# Remodelling a nanobody on isochorismatase, one mutant at a time

What is the target? It is isochorismatase from Desulfovibrio, possibly a single domain of it. Enzymes of this family are named for splitting isochorismate.

Target sequence: MKLFTTCVMACLLLFAPHAATAEYRDILQEWGAVQVPEKPPVQAVSVDHSTTALLILDIEELTCNEERRPRCLETVPRIEALMRKARNAGMPVIYSLTTRGTRESILPPVTPRQIDPVVQSSVDKFFNTPLAAILDDMRIKAVIVTGTAAHGAVLHTATGAAQRGLQVILPVDALSASSLYIEQAAVWLLHTGPATSQRLILTRTADISVQ

What is the binder? It is a nanobody, and this is the version everything starts from.

Starting design: QVQLVESGGGPVEAGGSLRLSCAASGRTASKLTMAWFRQAPGKEREFLSVLFSWSDTPSIADSVKGRFTMSRDPAKITVYLQMNGLKPEDTAVYYCAAVPRLRPGSPDIDDLFDDWGQGTQVTVSS

Structure prediction before any mutation:
Amino acid sequence: MKLFTTCVMACLLLFAPHAATAEYRDILQEWGAVQVPEKPPVQAVSVDHSTTALLILDIEELTCNEERRPRCLETVPRIEALMRKARNAGMPVIYSLTTRGTRESILPPVTPRQIDPVVQSSVDKFFNTPLAAILDDMRIKAVIVTGTAAHGAVLHTATGAAQRGLQVILPVDALSASSLYIEQAAVWLLHTGPATSQRLILTRTADISVQ
Amino acid sequence: QVQLVESGGGPVEAGGSLRLSCAASGRTASKLTMAWFRQAPGKEREFLSVLFSWSDTPSIADSVKGRFTMSRDPAKITVYLQMNGLKPEDTAVYYCAAVPRLRPGSPDIDDLFDDWGQGTQVTVSS
């Protein structure tokens, strides 16, 4: 009985060293082994209406519809509620458009007023737009970033704001993409990113109070 | 505080054109956000257009889009309202308004502007 146990143990040891000599595998080779990280915490936040702006990014007929991004439509009532809170407190609301968008293509629940600033760019809403100048003129120190897509306008504009020294407030129920993986990845990158992690607050629209 | 003086109003025939001017004076060390409004007899004041301090591209109200446009002179102290294809319903007193720093969170757009001109009359005959 002990000889058979020793033989089985020796056979297992003979195969173990060769399995331990794994070579480097690139991320596509490791793809199926990647584990989902623990969800980041959210927190309630109070913002100062005089130094904070609400950004509503690319909420348009073409980007935010049942066919392309049904989850974007779910965010619209939440963004609308936050917009109303911002306006009632005197906090600026700033919009963006995709390169094909117009002011009229913005979904009715979040319609800009004529005096609300609107900028237009393909992805990063700071790139080749007056957005930085607008925020400086208004003395903004923090931005609440909402809209679509999570890995496009939201990710790049939030990163651009953080790199400019702004506090970034990200309500996780006010961003969307075509898949949960994209939404999760965008939130994770902002949460852990070297440009964003120190300036990011994750929250929900209902947990933002405007002072 | 700035003083705003509108000019260029007057009578015009339907289909005609007018160019209104608004000159700002006083403490204007930087570009202002400036807007045009109008008020017809017995009506509430109507927003027409705005030029933000950070832009030379105006935002124009839907009611006059395609007929009216707004611009700023190179010295940045005078704004213009170009009105084309004028109709009798365009008859109103036209006002210029200004603010150094816009905070667009107020429910009432009129309350966003600190300084107002006295207005200039535009009368469009049929």

How does it sit? Residues are numbered sequentially along each chain. In the modelled complex, the binder's Phe47, Val50, Phe52, Ile109 and Leu112 gather around the target's Ile115. Trp54, in CDR2, covers a patch made by the target's Pro117, Pro130, Ile134 and Asp137. Lys65 forms a salt bridge with the target's Glu104. The long CDR3 adds Arg101 against Asp137 and Arg139, Pro104 against Pro92 and Met138, and a backbone hydrogen bond from Pro107 to Arg113.

How is a mutant judged? It is compared with the current lead, at first the starting design, and replaces it only if predicted to be better. Structures and outcomes alike are computed, not measured, so whether any design really binds is unknown.

## Trp54→Tyr, Gly105→Tyr and Leu112→Ala

Does combining Trp54→Tyr in CDR2 with Gly105→Tyr and Leu112→Ala in CDR3 leave the binding affinity intact? No, predicted affinity drops sharply, and the lead stays. Trp54 fills the Pro117, Pro130, Ile134 and Asp137 patch, Leu112 rests on Ile115, and Gly105 only grazes Gly90 and Met91. The mutant has no reliable modelled placement, so its new contacts can't be read. Tyr and Ala are both smaller than the residues they replace, so lost nonpolar contact is a plausible cause, but the three substitutions can't be separated.

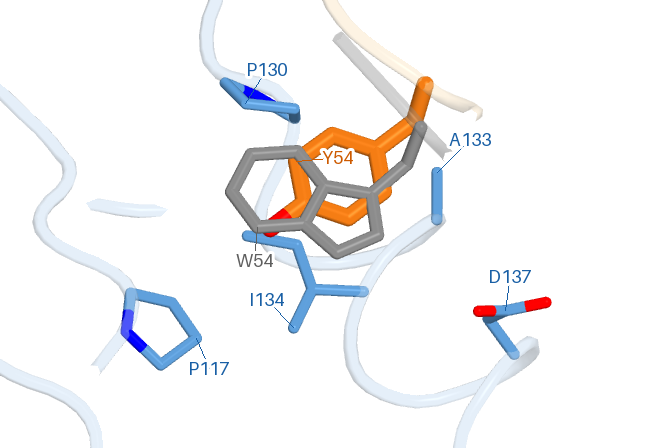
Trp54→Tyr, with the old side chain in gray, the new one in orange and the target's Pro117, Pro130, Ala133, Ile134 and Asp137 in blue. The close-ups each come from a single predicted structure, whose polar contacts are dashed; only those that persist from model to model count as bonds in the text.

## Arg101→Ile and Pro107→Thr

Is Arg101→Ile, paired with Pro107→Thr, a gain-of-affinity substitution? No, predicted affinity is about unchanged, and the lead stays. Both residues are in CDR3. Arg101 lies against the target's Asp137 and Arg139, the latter a like charge; Ile101 keeps only the Asp137 contact. Thr107 loses the backbone hydrogen bond to Arg113. Elsewhere, binder Arg103 gains a hydrogen bond to the backbone of Met138, while Val50 and Pro104 lose some packing. These gains and losses perhaps offset one another.

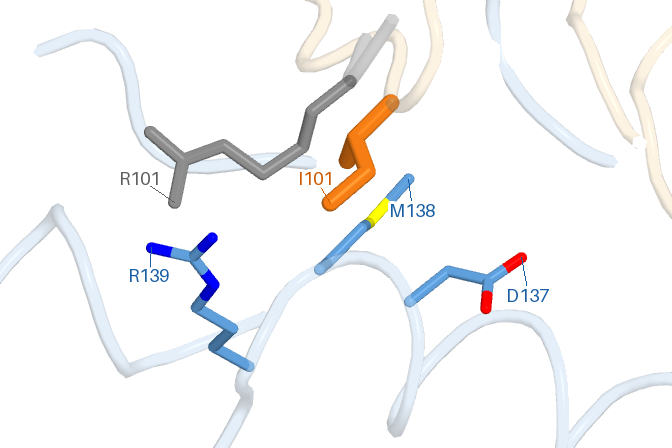
Arg101→Ile beside the target's Asp137, Met138 and Arg139.

## Leu102→Tyr and Gly105→Ser

Is binding to the target enhanced by the variant carrying Leu102→Tyr and Gly105→Ser, both in CDR3? Yes, it is predicted to be enhanced, and this mutant becomes the current lead. Leu102 merely brushes Ile115 and Met138. Tyr102 hydrogen-bonds through its side chain to the backbone of Ile115, and through its own backbone to Asp137. Ser105 now packs against Gly90, which Gly105 hardly reached. Tyr's polar hydroxyl, which Leu lacks, probably helps, though the pair shares the credit.

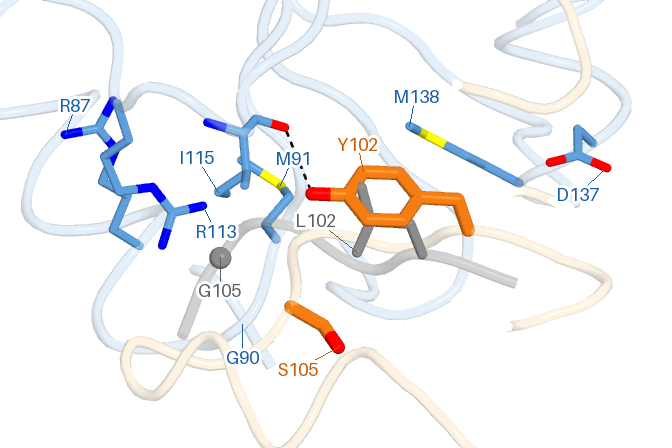
Leu102→Tyr and Gly105→Ser near the target's Arg87, Gly90, Met91, Arg113, Ile115, Asp137 and Met138.

## Pro104→Ser

Would the Pro104→Ser variant be preferred over the current lead for engaging the target? No, the lead is predicted to bind far better, and it stays. In CDR3, Pro104 packs against the target's Pro92 and Met138, and its backbone hydrogen-bonds to Arg113. With Ser104 the model no longer settles on a dependable pose. Ser is smaller and more polar, so it probably suits this nonpolar pocket poorly. As the only substitution, it carries the whole loss.

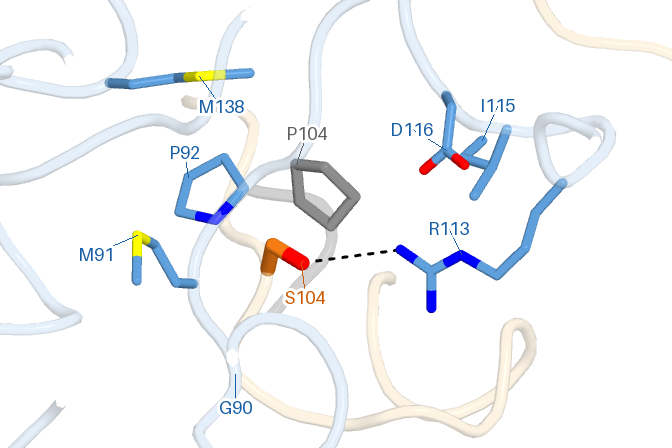
Pro104→Ser near the target's Gly90, Met91, Pro92, Arg113, Ile115, Asp116 and Met138.

## Met34→Val

Does Met34→Val, in CDR1, leave the binding affinity of the binder intact? Yes, predicted affinity is about the same, and the lead stays. Neither Met34 nor Val34 has a lasting contact with the target, which fits the small effect. The one change at the interface is that Tyr102 now also packs on Ile115, and that brings no clear predicted benefit.

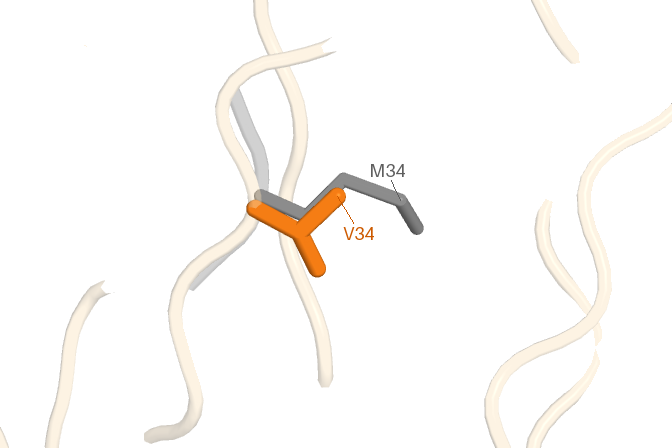
Met34→Val, with no target residue close enough to be drawn.

## Pro107→Glu and Ile109→Phe

Is Pro107→Glu, together with Ile109→Phe, a gain-of-affinity substitution? No, it is predicted to reduce affinity, and the lead stays. Both positions are in CDR3. Residue 107 just skims the target's Arg113 before and after. Phe109 still covers Ile115 and reaches Gln114 as well, while Tyr102 and Arg103 gain contacts. On paper the interface grows, so the contacts do not explain the loss, nor do they show which substitution is responsible.

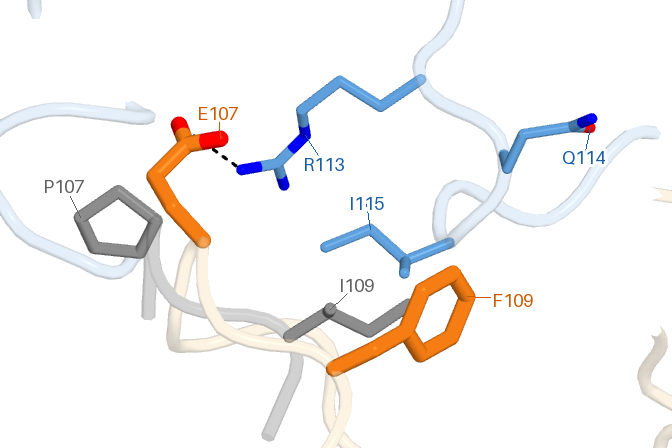
Ile109→Phe and Pro107→Glu near the target's Arg113, Gln114 and Ile115.

## Arg101→Gln and Tyr102→Arg

Is binding to the target enhanced by the variant with Arg101→Gln and Tyr102→Arg? No, it is predicted to be greatly diminished, and the lead stays. In the lead, Arg101 makes a salt bridge with Asp137 and also bonds to its backbone, while Tyr102 holds the backbone of Ile115. The mutant's pose is too uncertain to show what replaces them. Gln has no charge to pair with Asp137, which may contribute, but the two substitutions are not tested apart.

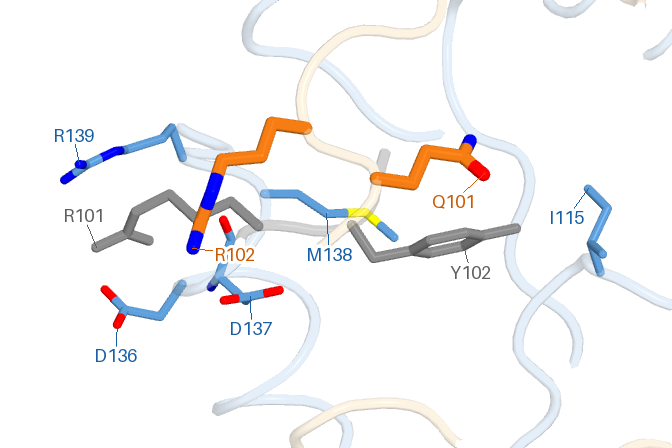
Tyr102→Arg and Arg101→Gln, laid onto the earlier design's pose, near the target's Ile115, Asp136, Asp137, Met138 and Arg139.

## Arg101→Trp and Pro107→Arg

Would the variant with Arg101→Trp and Pro107→Arg be preferred over the current lead? No, the lead is predicted to bind far better, and it stays. Arg101 again gives up its salt bridge with Asp137, this time to a bulky, uncharged aromatic. Pro107 has little to lose, since it scarcely meets Arg113, but Arg107 would bring a positive charge towards that positive residue. Either could hurt; without a trustworthy pose, the cause stays open.

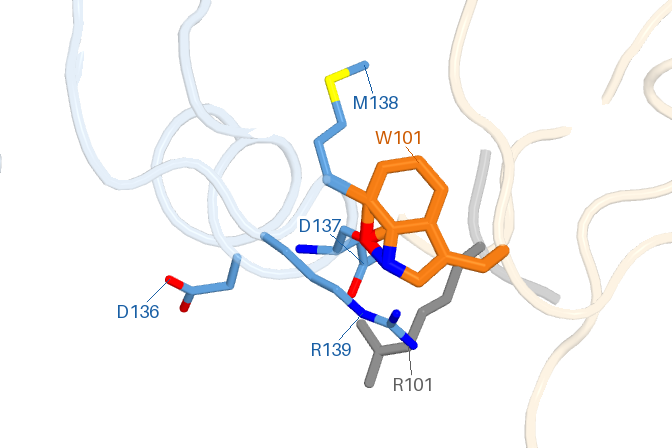
Arg101→Trp near the target's Asp136, Asp137, Met138 and Arg139.

## Met34→Val, Asp110→Glu and Leu112→Tyr

Does combining Met34→Val with Asp110→Glu and Leu112→Tyr, both in CDR3, leave the binding affinity intact? No, predicted affinity actually increases, by a large margin, and this mutant becomes the current lead. Residues 34 and 110 touch nothing on the target before or after. Leu112 only glances off Ile115, whereas Tyr112 packs on it, joined by Val50 and Tyr102. Ser59 also gains a hydrogen bond to Gln114, though some bonds from Arg101, Tyr102 and Pro104 disappear. The larger aromatic ring at 112 is the likeliest contributor, but it is not isolated.

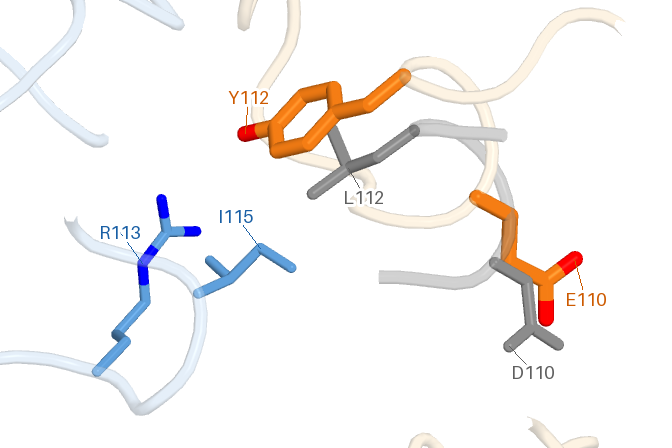
Leu112→Tyr and Asp110→Glu near the target's Arg113 and Ile115.

## Ser59→Leu, Arg101→Trp and Tyr112→Ile

Is Ser59→Leu, made with Arg101→Trp and Tyr112→Ile, a gain-of-affinity substitution? No, it is predicted to reduce affinity severely, and the lead stays. Ser59, in CDR2, hydrogen-bonds to Gln114 and its backbone; Arg101 packs on Asp137; Tyr112 covers Ile115. No firm pose emerges for the mutant. Leu's side chain cannot hydrogen-bond as Ser's does, a probable cost, but three changes at once leave the blame shared.

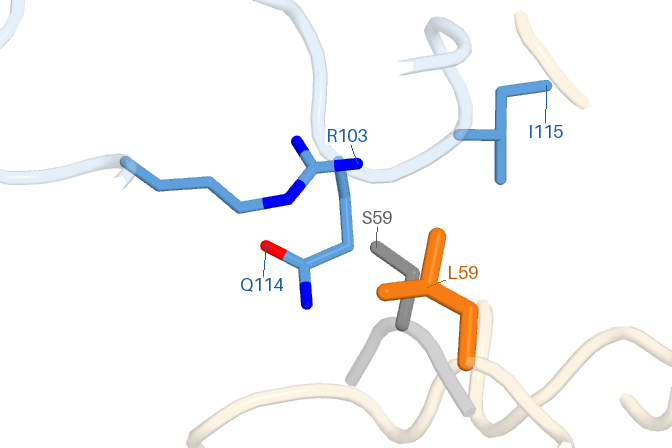
Ser59→Leu near the target's Arg103, Gln114 and Ile115.

## Trp54→Leu

Is binding to the target enhanced by the Trp54→Leu variant? No, it is predicted to be greatly diminished, and the lead stays. Trp54 spans Pro117, Pro130 and Ile134. Leu54 meets Ala133 instead, and the whole pose shifts: Phe52 moves from Ile115 to Pro117, and Arg101 leaves Asp137. A new hydrogen bond from Ser53 to Asp137 does not make up for this. Leu is probably too small to fill the space of Trp's broad ring system.

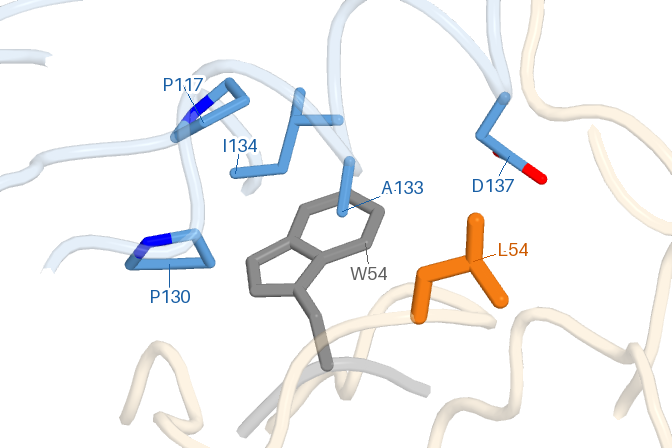
Trp54→Leu near the target's Pro117, Pro130, Ala133, Ile134 and Asp137.

## Arg103→Tyr

Would the Arg103→Tyr variant be preferred over the current lead? No, the lead is predicted to bind far better, and it stays. In CDR3, Arg103 hydrogen-bonds through its side chain to the backbone of Met138 and packs on Met138 and Arg139, despite the like charge of the latter. The modelled pose is lost with Tyr103. The long, polar Arg seems to suit this spot better than an aromatic ring, and here no other substitution confuses the reading.

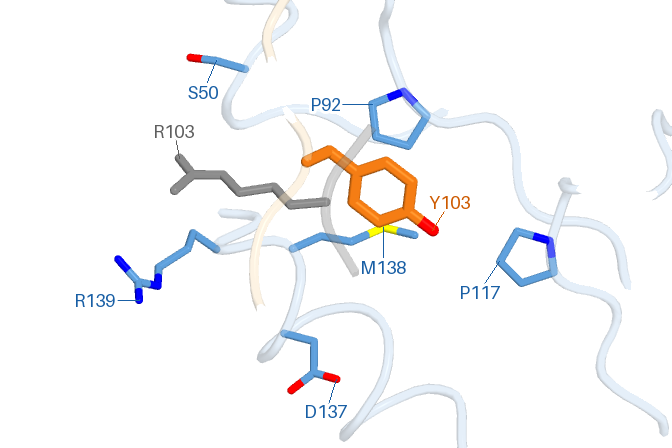
Arg103→Tyr, laid onto the earlier design's pose, near the target's Ser50, Pro92, Pro117, Asp137, Met138 and Arg139.

## Arg101→Gly

Does Arg101→Gly leave the binding affinity of the binder intact? No, predicted affinity drops steeply, and the lead stays. Arg101 packs on Asp137 with Arg139 close by. Gly101 hardly makes contact with Asp137, although Ser53 gains a hydrogen bond to it. Gly has no side chain to fill the gap, which probably matters more than relief from the like charge of Arg139. This mutant tests position 101 alone.

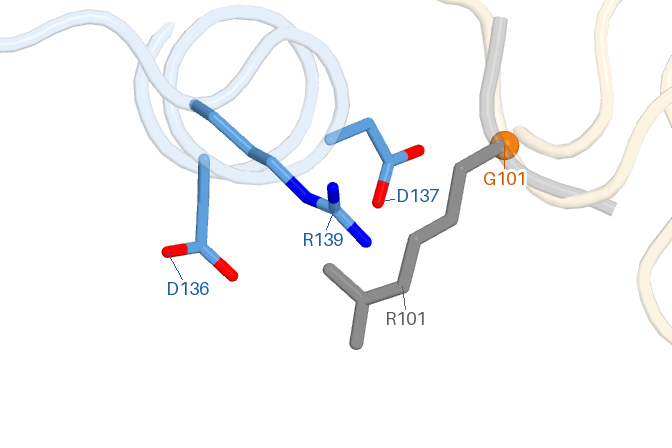
Arg101→Gly near the target's Asp136, Asp137 and Arg139.

## Asp108→Asn

Is Asp108→Asn, in CDR3, a gain-of-affinity substitution? Yes, predicted affinity improves, and this mutant becomes the current lead. Residue 108 does not touch the target in either form. What changes is nearby: Arg101 now forms a salt bridge with Asp137 and is no longer crowded by Arg139, while Ser59 keeps its bond to the backbone of Gln114 but loses the one to its side chain. Removing a negative charge from the loop may favor this arrangement, though the contacts do not prove the link.

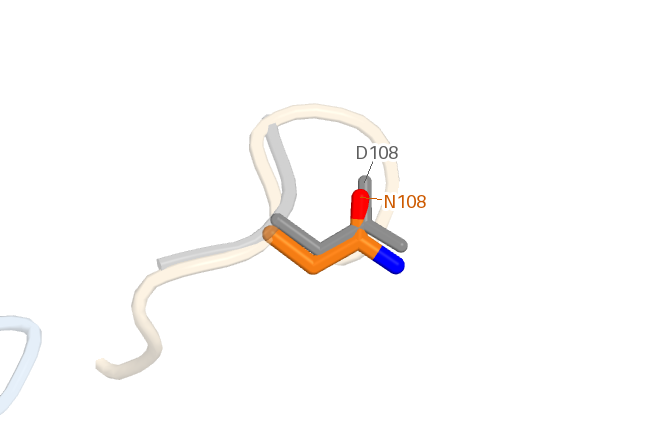
Asp108→Asn, with no target residue close enough to be drawn.

## Arg101→Tyr and Phe113→Ser

Is binding to the target enhanced by the variant with Arg101→Tyr and Phe113→Ser, both in CDR3? No, it is predicted to be greatly diminished, and the lead stays. Arg101 holds its salt bridge with Asp137, and Phe113 packs on Ile115. The mutant finds no convincing pose. Tyr cannot supply the positive charge and Ser offers little nonpolar surface, so both changes plausibly cost something, in unknown shares.

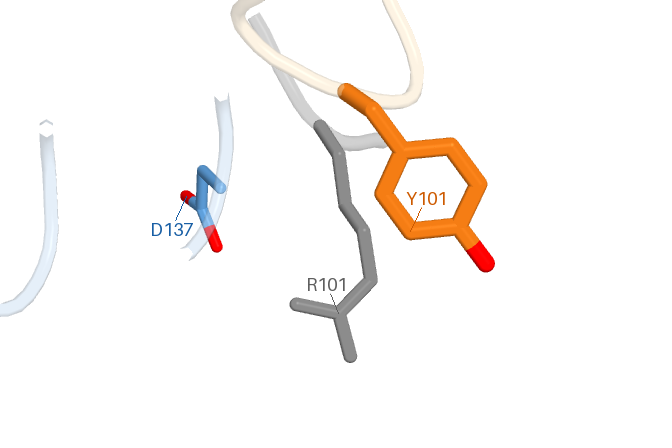
Arg101→Tyr, laid onto the earlier design's pose, beside the target's Asp137.

## Phe52→Tyr, Arg101→Trp and Ser106→Ala

Would the variant with Phe52→Tyr, Arg101→Trp and Ser106→Ala be preferred over the current lead? No, the lead is predicted to bind far better, and it stays. Phe52, in CDR2, packs on Ile115; Arg101 pairs with Asp137; Ser106, in CDR3, just reaches Gly90. The mutant's placement is unresolved. Losing the charge pair at 101 is a likely factor, but the other two changes may matter too.

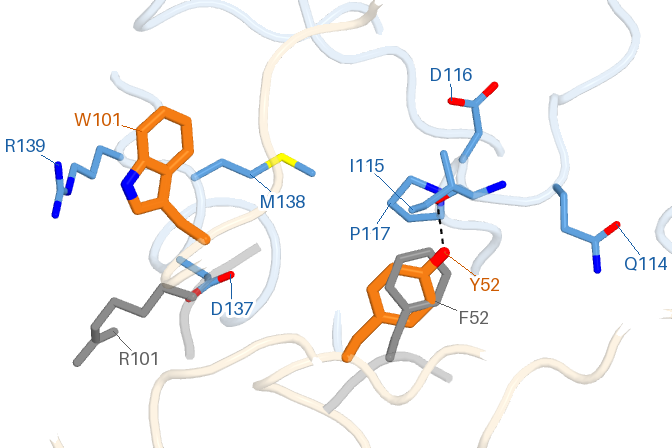
Arg101→Trp and Phe52→Tyr near the target's Gln114, Ile115, Asp116, Pro117, Asp137, Met138 and Arg139.

## Arg101→Thr and Ser105→Tyr

Does Arg101→Thr, combined with Ser105→Tyr, leave the binding affinity intact? No, predicted affinity drops heavily, and the lead stays. Thr is short and uncharged, so it cannot replace the salt bridge to Asp137. Ser105 hydrogen-bonds to the target's His49 through its backbone, and the much larger Tyr might disturb that. The model offers no secure pose to decide between them.

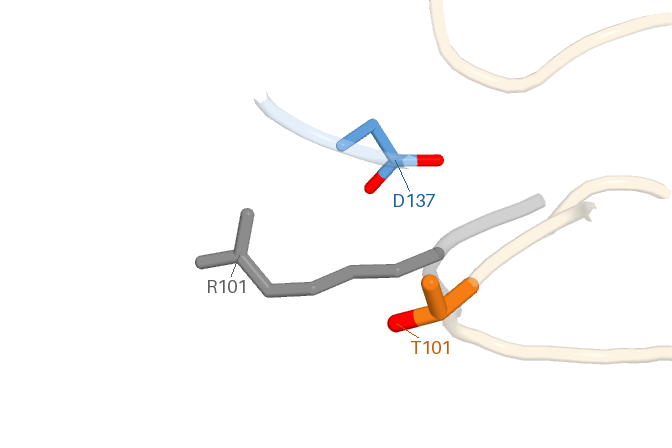
Arg101→Thr beside the target's Asp137.

## Val50→Ser, Ser105→His and Pro107→Gln

Is Val50→Ser, with Ser105→His and Pro107→Gln, a gain-of-affinity substitution? No, it is predicted to reduce affinity drastically, and the lead stays. Val50, in CDR2, packs on Ile115; Ser105 has its backbone bond to His49; Pro107 lightly touches a stretch from Arg87 to Gly90, and Arg113. Once more, the new contacts can't be trusted. Polar Ser is probably a poor partner for Ile115, but the loss belongs to all three together.

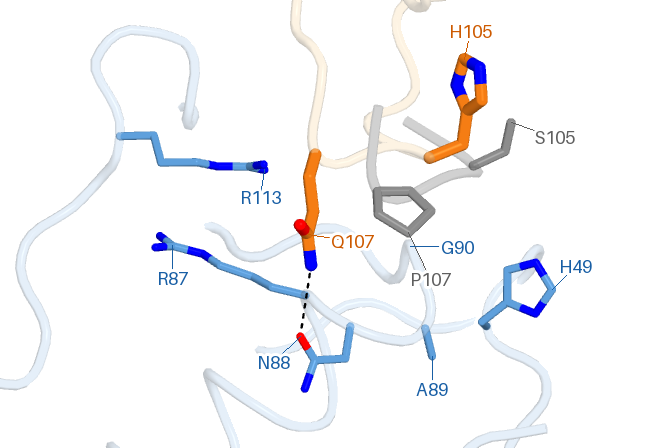
Pro107→Gln and Ser105→His near the target's His49, Arg87, Asn88, Ala89, Gly90 and Arg113.

## Which design leads at the end?

It is the Asp108→Asn mutant, which also carries Met34→Val, Leu102→Tyr, Gly105→Ser, Asp110→Glu and Leu112→Tyr. It is predicted to bind far better than the starting design, with a confident modelled interface.

Final design: QVQLVESGGGPVEAGGSLRLSCAASGRTASKLTVAWFRQAPGKEREFLSVLFSWSDTPSIADSVKGRFTMSRDPAKITVYLQMNGLKPEDTAVYYCAAVPRYRPSSPNIEDYFDDWGQGTQVTVSS

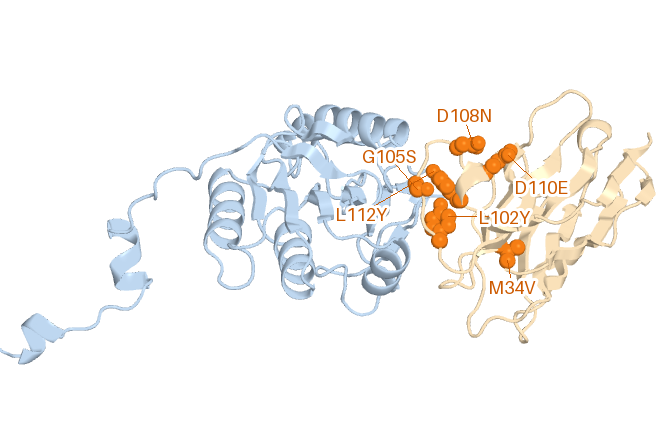
The whole final complex, with the target in pale blue, the binder in pale orange and the side chains that differ from the start as orange spheres.

## What does this target want from a binder?

Around the target's Ile115, the predictions favor a nonpolar and aromatic cluster: Phe47, Val50, Phe52, Ile109, Tyr112 and Phe113, with Tyr102 adding a hydrogen bond. Polar or smaller replacements here appear only in losing combinations, so their separate costs are unknown.

For the patch of Pro117, Pro130 and Ile134, they favor Trp at 54. Leu alone fails badly, and Tyr fails in company. Pro104 should stay between Pro92 and Met138, since Ser alone is costly.

Near Asp137 and Met138, Arg is favored at both 101 and 103. Gly101 and Tyr103 each cause a large predicted loss alone. Gln, Trp, Tyr and Thr at 101 fail only alongside other changes, and Ile101 is tolerated in the starting design, so the need for Arg may depend on the surrounding loop.

Ser suits position 105, while Tyr and His there come only with losses, never in isolation. Ser59 is best kept for its hydrogen bond to Gln114, with similar doubt. Finally, residues that never touch the target deserve attention: Asp108→Asn helps by itself, whereas Met34→Val alone does nothing clear.